# Shaping a nanobody against bacterial fasciclin

Target, bacterial fasciclin: MGDSIVDIAVADGRFTTLVAAVQAAGLAETLAGEGSFTVFAPTDDAFAALPEGTVEGLLNDIPALTDILLYHVVDGAVPAETVVTLDSATTLQGSDVTIEVRDGNVFLNGDVQVIITDIQASNGIIHVIDGVLLPQ

Starting nanobody, numbered sequentially along its chain: QVQLVESGGGLVQAGGSLRLSCAASGSIDRVFYTGWYRQAPGKQRELVAAIASNGRPVYADSVKGRFTISRDNAKNTVYLQMNSLKPGDTAVYYCNLRALRRGRLADYWGQGTQVTVSS

Here is the predicted structure of the unmutated complex.
Amino acid sequence: MGDSIVDIAVADGRFTTLVAAVQAAGLAETLAGEGSFTVFAPTDDAFAALPEGTVEGLLNDIPALTDILLYHVVDGAVPAETVVTLDSATTLQGSDVTIEVRDGNVFLNGDVQVIITDIQASNGIIHVIDGVLLPQ
Amino acid sequence: QVQLVESGGGLVQAGGSLRLSCAASGSIDRVFYTGWYRQAPGKQRELVAAIASNGRPVYADSVKGRFTISRDNAKNTVYLQMNSLKPGDTAVYYCNLRALRRGRLADYWGQGTQVTVSS
């Protein structure tokens, strides 16, 4: 029995802000539920790059927080070898994330880089990113 | 099909109280949150309060300390207790529910209930 996406994020130590946000929005059960997901997981450093007070504001705005978190989730398990063939992916939030490969590196929405790929979970795949994706 | 029915609106004097109810019916996969928005004439719809599926509430600054959101899971009903009402709280109040339906994000709205606070 392998670890779920949420279990891995909790255990890793690099995703404490993401885990707190997921818990504050009440999304932990959804991400542990039926199906398979791909999560583009921002590190704590990625969250720290947001303007001061942004995370605190989102924790007090469940609709906005939910939209942002679901913008990091794609339905189905999408390995990096598939990601690099795509121009975009539609998120659970409903908007697309654009995908570009430059010099062997994957960039989302033009400037957010995928830095670690293909972390396998029991219910999907985690790709680690260096910035927070914001719905366009 | 999913339906949201608001009730509990009406006319009340400043300083008074009202309790809004939002009853949900129909088949929904997973609820992310239920919330209350309001819209006064000529203004944009604004979030008043929301309650996440884990019971955690949030409030707009303008209503903190006066309004309380709660949920009765047995009745599939979310309540907004509105105390110390002010004329500025006059608006149509809408219940909103955000959920997954057939693997996609779905957004459900009630018909609205009028709240009028007289001075």

Every structure and outcome here is a computed prediction, unconfirmed by experiment.

## CDR2 and the base of CDR3

Problem: What does V58T do in the binder's CDR2?

Solution: It brings a large predicted gain and becomes the running best. Threonine keeps valine's packing against target N60 and I62 and adds a hydrogen bond to the I62 backbone, while binder L100 picks up target L92. The likely advantage is a hydroxyl added with little change in shape.

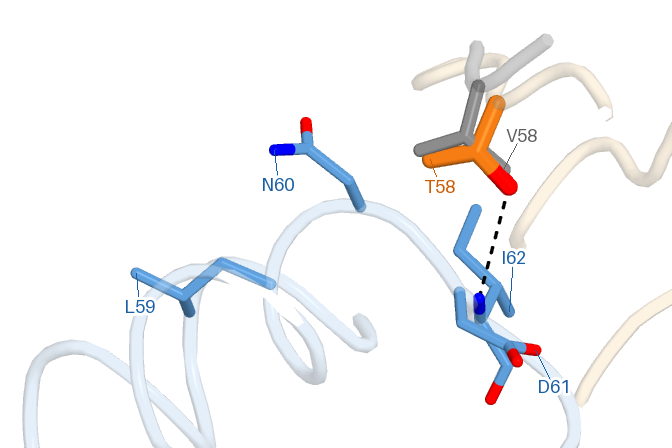
V58T beside target L59, N60, D61 and I62, with the old side chain gray, the new one orange and target residues blue. Only one of the repeated predictions is pictured each time, with dashes for its possible hydrogen bonds; some don't hold up in repeat predictions, and the text doesn't count them.

Problem: How does R98F, in CDR3, fare?

Solution: Predicted affinity falls sharply. Arginine forms a salt bridge with target D67, which uncharged phenylalanine cannot supply. The binder adopts a different pose, with the ring against target T54 and L134.

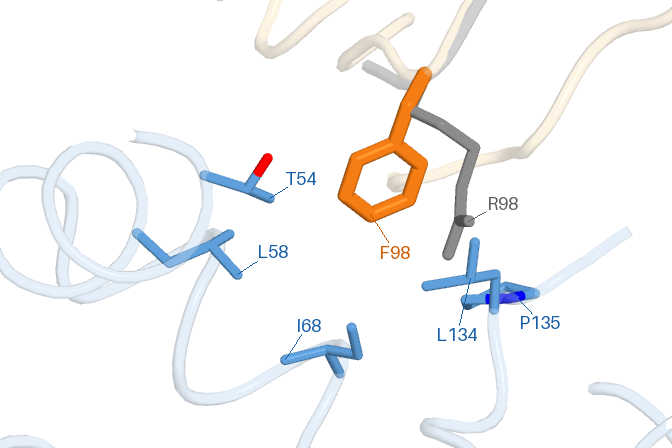
R98F, with the old binder laid onto the new pose, near target T54, L58, I68, L134 and P135.

Problem: What follows from I51V in CDR2?

Solution: The swap is a predicted loss. Isoleucine only grazes target I62, valine makes no lasting contact, and binder R30 loses its packing on target T30. The extra carbon may help support the neighbouring loops.

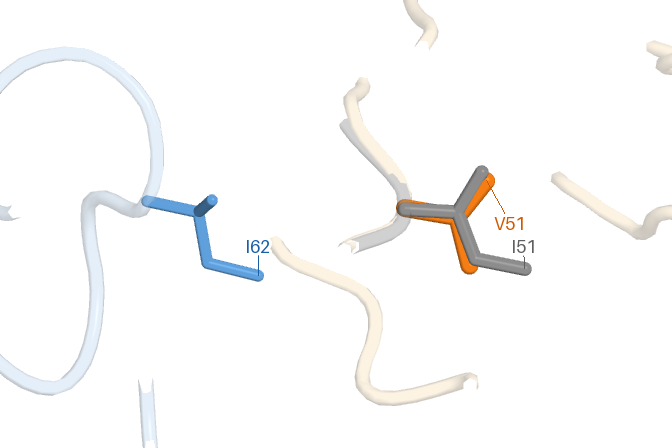
I51V with target I62.

Problem: And Y59L, farther along CDR2?

Solution: Predicted affinity falls. Tyrosine's faint contact with target N60 disappears, and nearby contacts rearrange. Binder Y33 and T58 leave target I62, and T58 trades N60 for P63. Binder R56 reaches I62 and N54 bonds to the target A24 backbone, apparently without making up the difference.

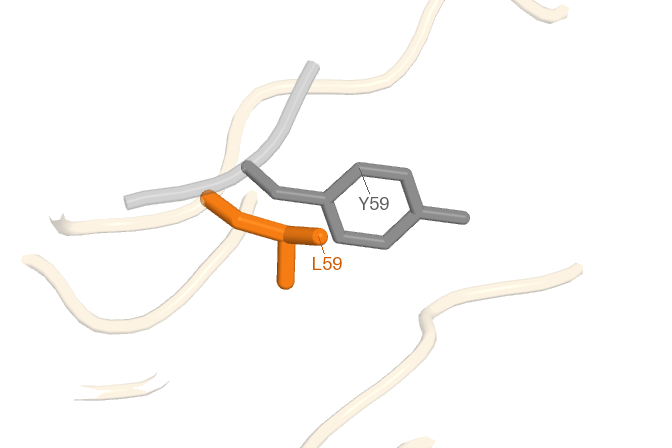
Y59L, with no target residue near enough to draw.

## The CDR1 face

Problem: What happens with Y33M in CDR1?

Solution: There is a large predicted loss. Tyrosine lies across target I62, P63 and T66, whereas methionine holds only P63. Binder F32 and A52 also lose target T30 and I62 respectively, though binder L100 gains T30. A flat ring probably covers this helix better than a flexible chain.

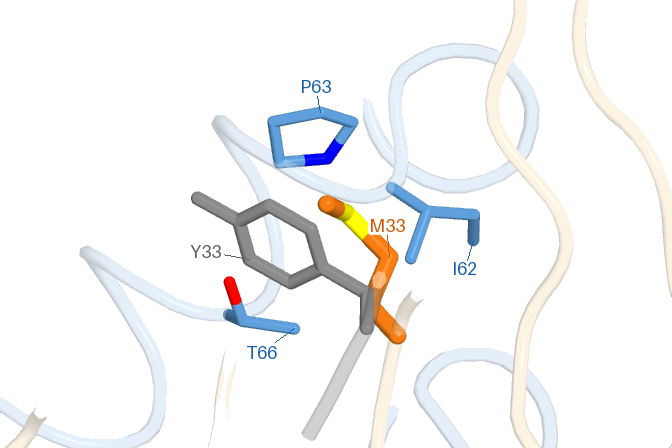
Y33M against target I62, P63 and T66.

Problem: How does Y33W compare with the running best?

Solution: Predicted affinity falls. Tryptophan covers the same target residues as tyrosine, but target L92 loses both its packing with binder L100 and a backbone hydrogen bond with binder L105. The larger ring may disturb how CDR3 sits.

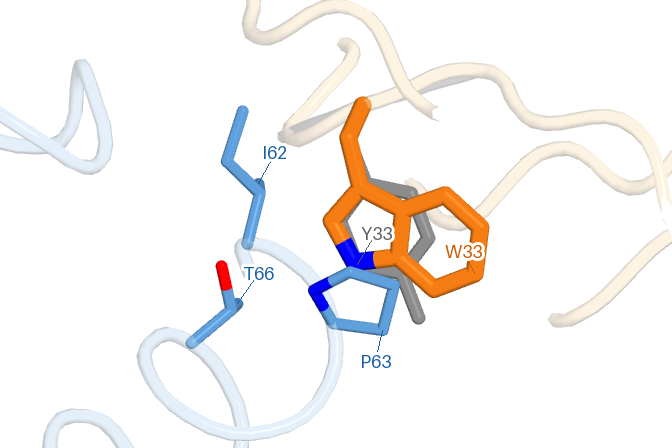
Y33W against target I62, P63 and T66.

Problem: What about the neighbouring swap F32L?

Solution: Predicted affinity rises, making F32L+V58T the running best. Phenylalanine presses against target L27, T30, T66 and L70, while leucine merely brushes these and A25. Lighter contact does not itself explain the gain, though the ring may have been crowded.

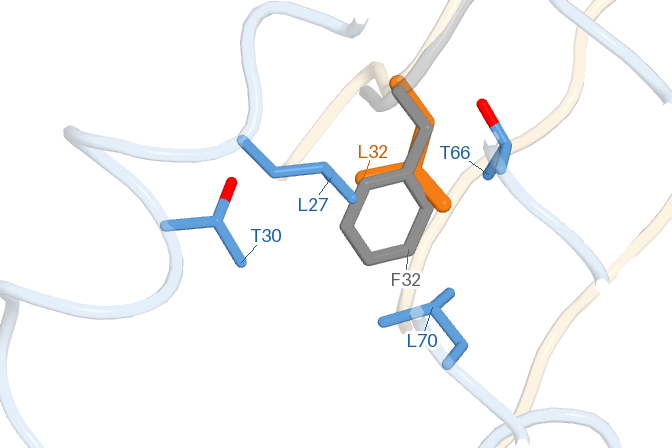
F32L among target L27, T30, T66 and L70.

Problem: With L32 now in the binder, what does Y33M do?

Solution: Again the predicted loss is large. This time methionine keeps tyrosine's partners, target I62, P63 and T66, but binder A52 and T58 stop packing against I62. Binder L32 gains target L27, and binder R56 gains I62 while ceding its target A24 hydrogen bond to binder N54. Reaching the same residues seems to be no substitute for the ring.

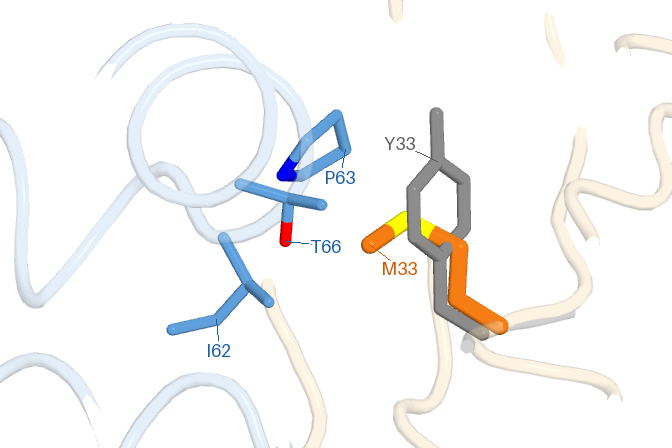
Y33M in the L32 binder, with target I62, P63 and T66.

Problem: Where does R30M, also in CDR1, lead?

Solution: It leads to a predicted loss. Both side chains rest on target T30, although binder R56 loses its hydrogen bond to target A24. Arginine's positive charge may suit this acidic target, but the contacts leave the cause open.

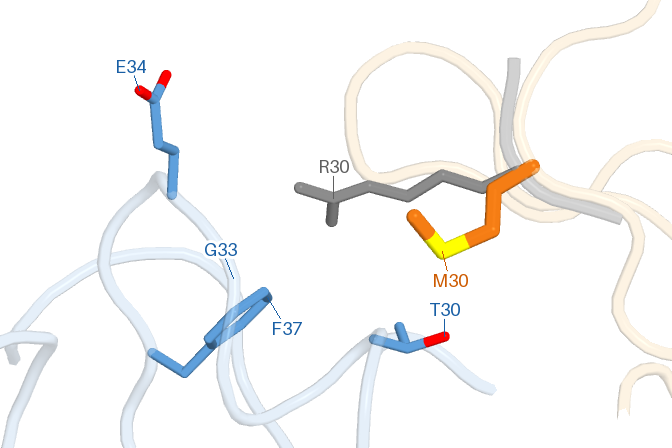
R30M near target T30, G33, E34 and F37.

## Along CDR3

Problem: What is the effect of R98Y?

Solution: Predicted affinity falls steeply. The salt bridge to target D67 goes, and tyrosine finds no stable partner. Together with the R98F round, this suggests that the charge pair anchors the interface.

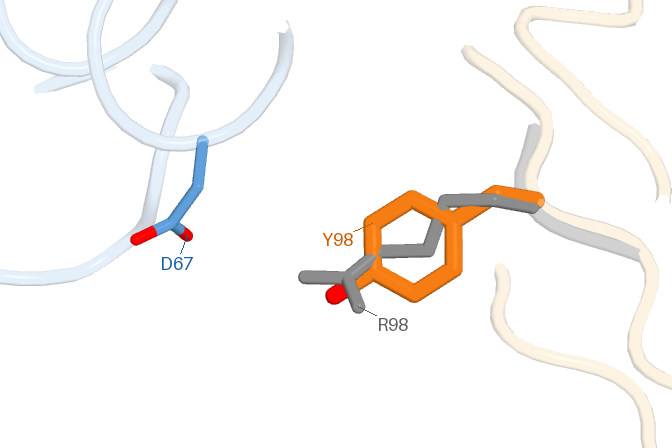
R98Y with target D67.

Problem: How does L100I play out?

Solution: The result is a predicted loss. Leucine meets target L92, whereas isoleucine, which branches closer to the backbone, meets L70 instead. The bond from binder R56 to target A24 also goes. With size unchanged, shape seems to matter.

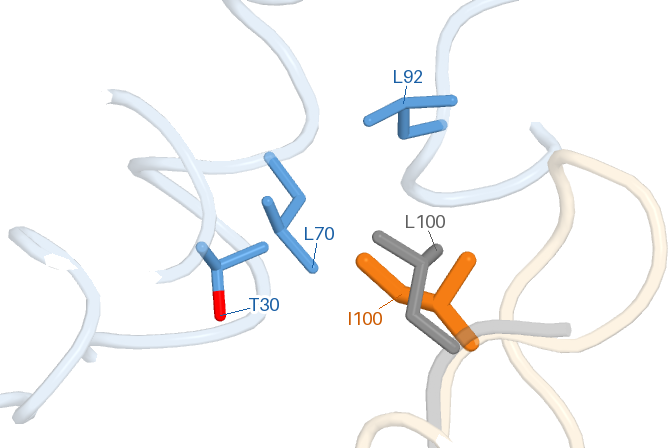
L100I among target T30, L70 and L92.

Problem: And L100M at the same position?

Solution: Predicted affinity holds about level, so the running best keeps leucine. Methionine retains target L92 and adds L70. Binder R56 loses its target A24 bond here too, so that bond alone is unlikely to explain the losses in other rounds.

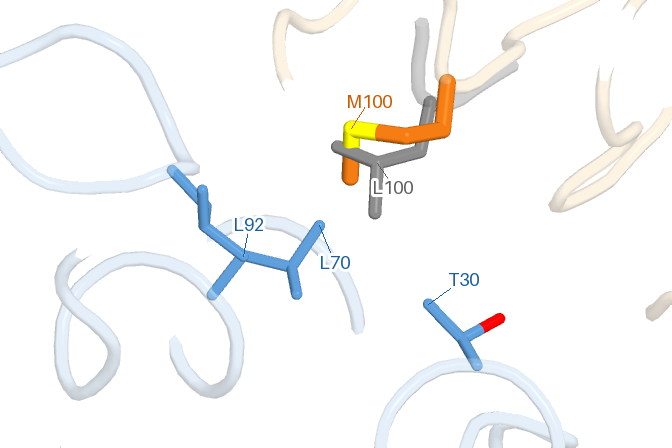
L100M among target T30, L70 and L92.

Problem: What does L105I do, later in the loop?

Solution: Predicted affinity falls. Packing shifts from target L70 and Q93 to L92 and Q93, binder T58 gains target D61, and binder R56 loses its bond to target A24. Branching next to the backbone may fit poorly here.

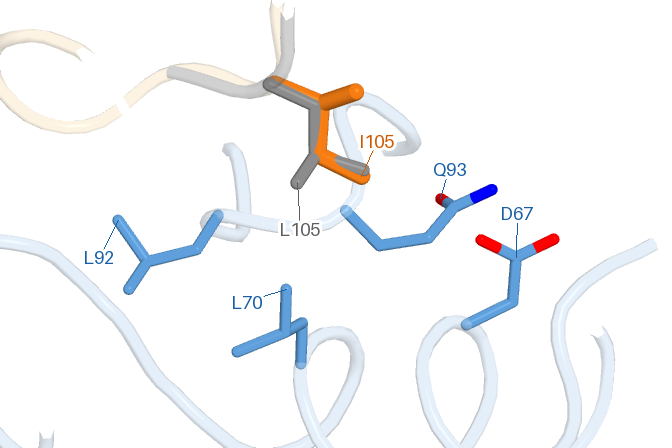
L105I near target D67, L70, L92 and Q93.

Problem: What if the swap is L105A?

Solution: This is a predicted gain, and it joins the running best. Alanine gives up leucine's packing on target L70 and Q93, and its backbone hydrogen-bonds to that of target L92. Binder R30 also gains a bond to the target T30 backbone. Leucine allowed the L92 bond in an earlier design, so the small side chain may simply make that approach easier.

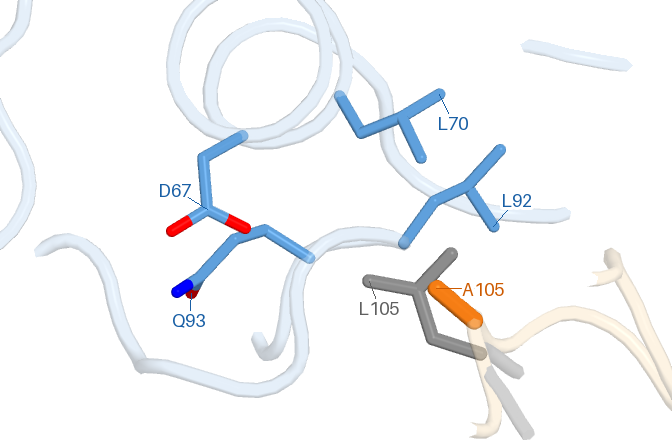
L105A near target D67, L70, L92 and Q93.

## CDR2 and the middle of CDR3

Problem: Back in CDR2, what comes of R56W?

Solution: A predicted loss follows. Arginine rests against target A24 and hydrogen-bonds to the backbones of A24 and L59, while tryptophan only skims these and I62. Binder T58 gains target D61, but a rigid ring apparently cannot replace arginine's reach and hydrogen-bond donors.

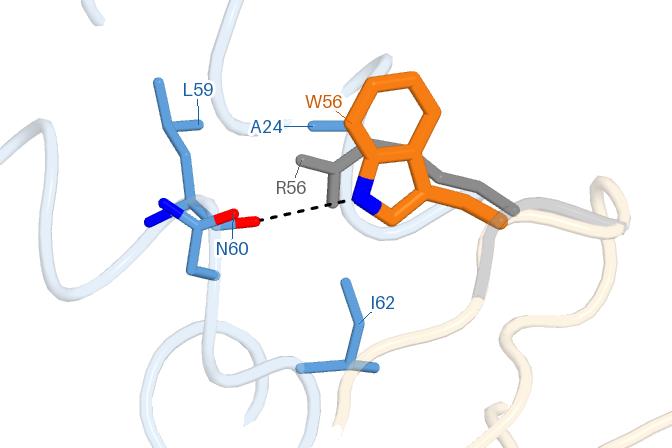
R56W beside target A24, L59, N60 and I62.

Problem: How does the binder respond to G103A in CDR3?

Solution: Predicted affinity is essentially unchanged, and glycine stays. Glycine lightly touches target D75 and L92, while alanine's methyl settles against D75. Binder R30 loses its bond to the target T30 backbone, perhaps offsetting the new packing.

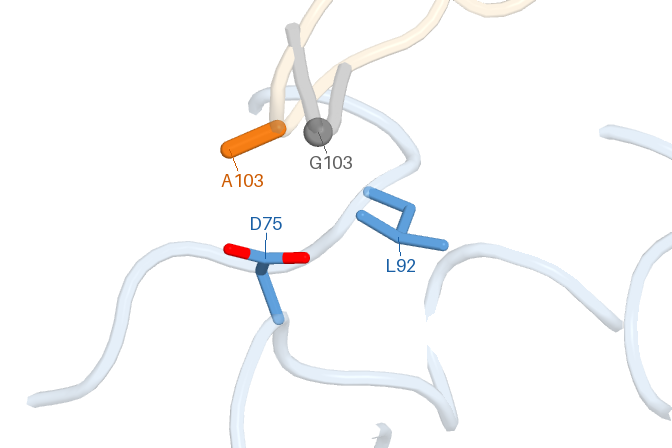
G103A with target D75 and L92.

Problem: What does L100F bring to CDR3?

Solution: Predicted affinity falls. Phenylalanine keeps leucine's contact with target L92 and adds T30 and L70. The contacts do not explain the loss, though the ring may be too bulky to sit comfortably.

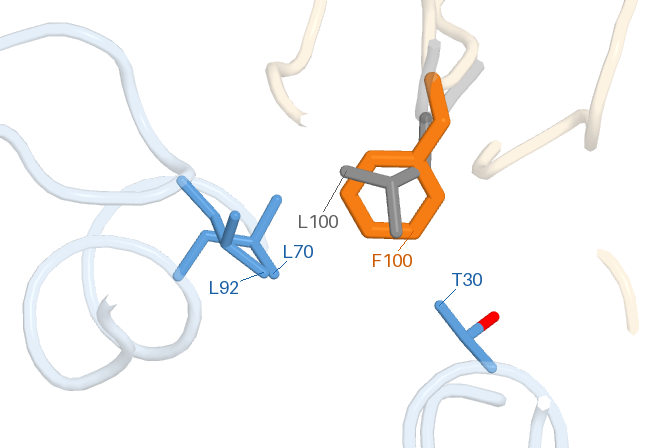
L100F among target T30, L70 and L92.

## The whole interface

The best design overall is F32L+V58T+L105A, a large predicted gain over the start, with a confidently modelled interface.

Its sequence: QVQLVESGGGLVQAGGSLRLSCAASGSIDRVLYTGWYRQAPGKQRELVAAIASNGRPTYADSVKGRFTISRDNAKNTVYLQMNSLKPGDTAVYYCNLRALRRGRAADYWGQGTQVTVSS

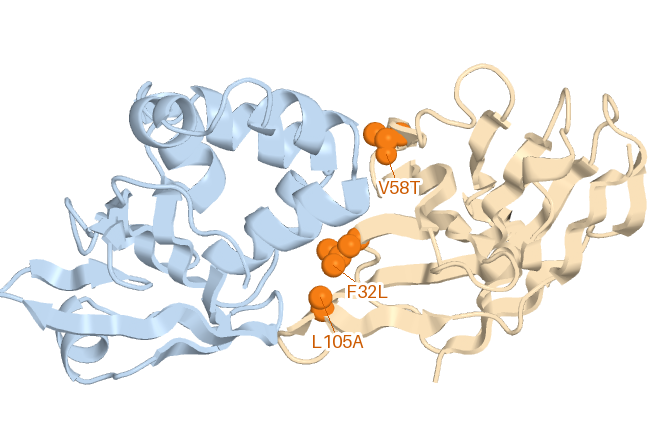
The final complex, with the target pale blue, the binder pale orange and the side chains of F32L+V58T+L105A as orange spheres.

The predictions favor a binder that grips the target's helical stretch from I62 to D67. That calls for tyrosine at binder position 33, across target I62, P63 and T66, arginine at 98 to pair with target D67, and threonine at 58 to bond with the target I62 backbone. Binder R30, S53, N54 and R56 add hydrogen bonds to the target backbone, and arginine is preferred over the alternatives tried at 30 and 56.

Around these anchors, the predictions favor modest side chains on the binder: leucine at 32, leucine or methionine at 100 against target L92, and alanine at 105. They disfavor aromatic rings at 32, 56, 98 and 100, isoleucine at 100 and 105, and methionine or tryptophan at 33. They also favor keeping binder I51 and Y59, which hardly meet the target but may position the residues that do.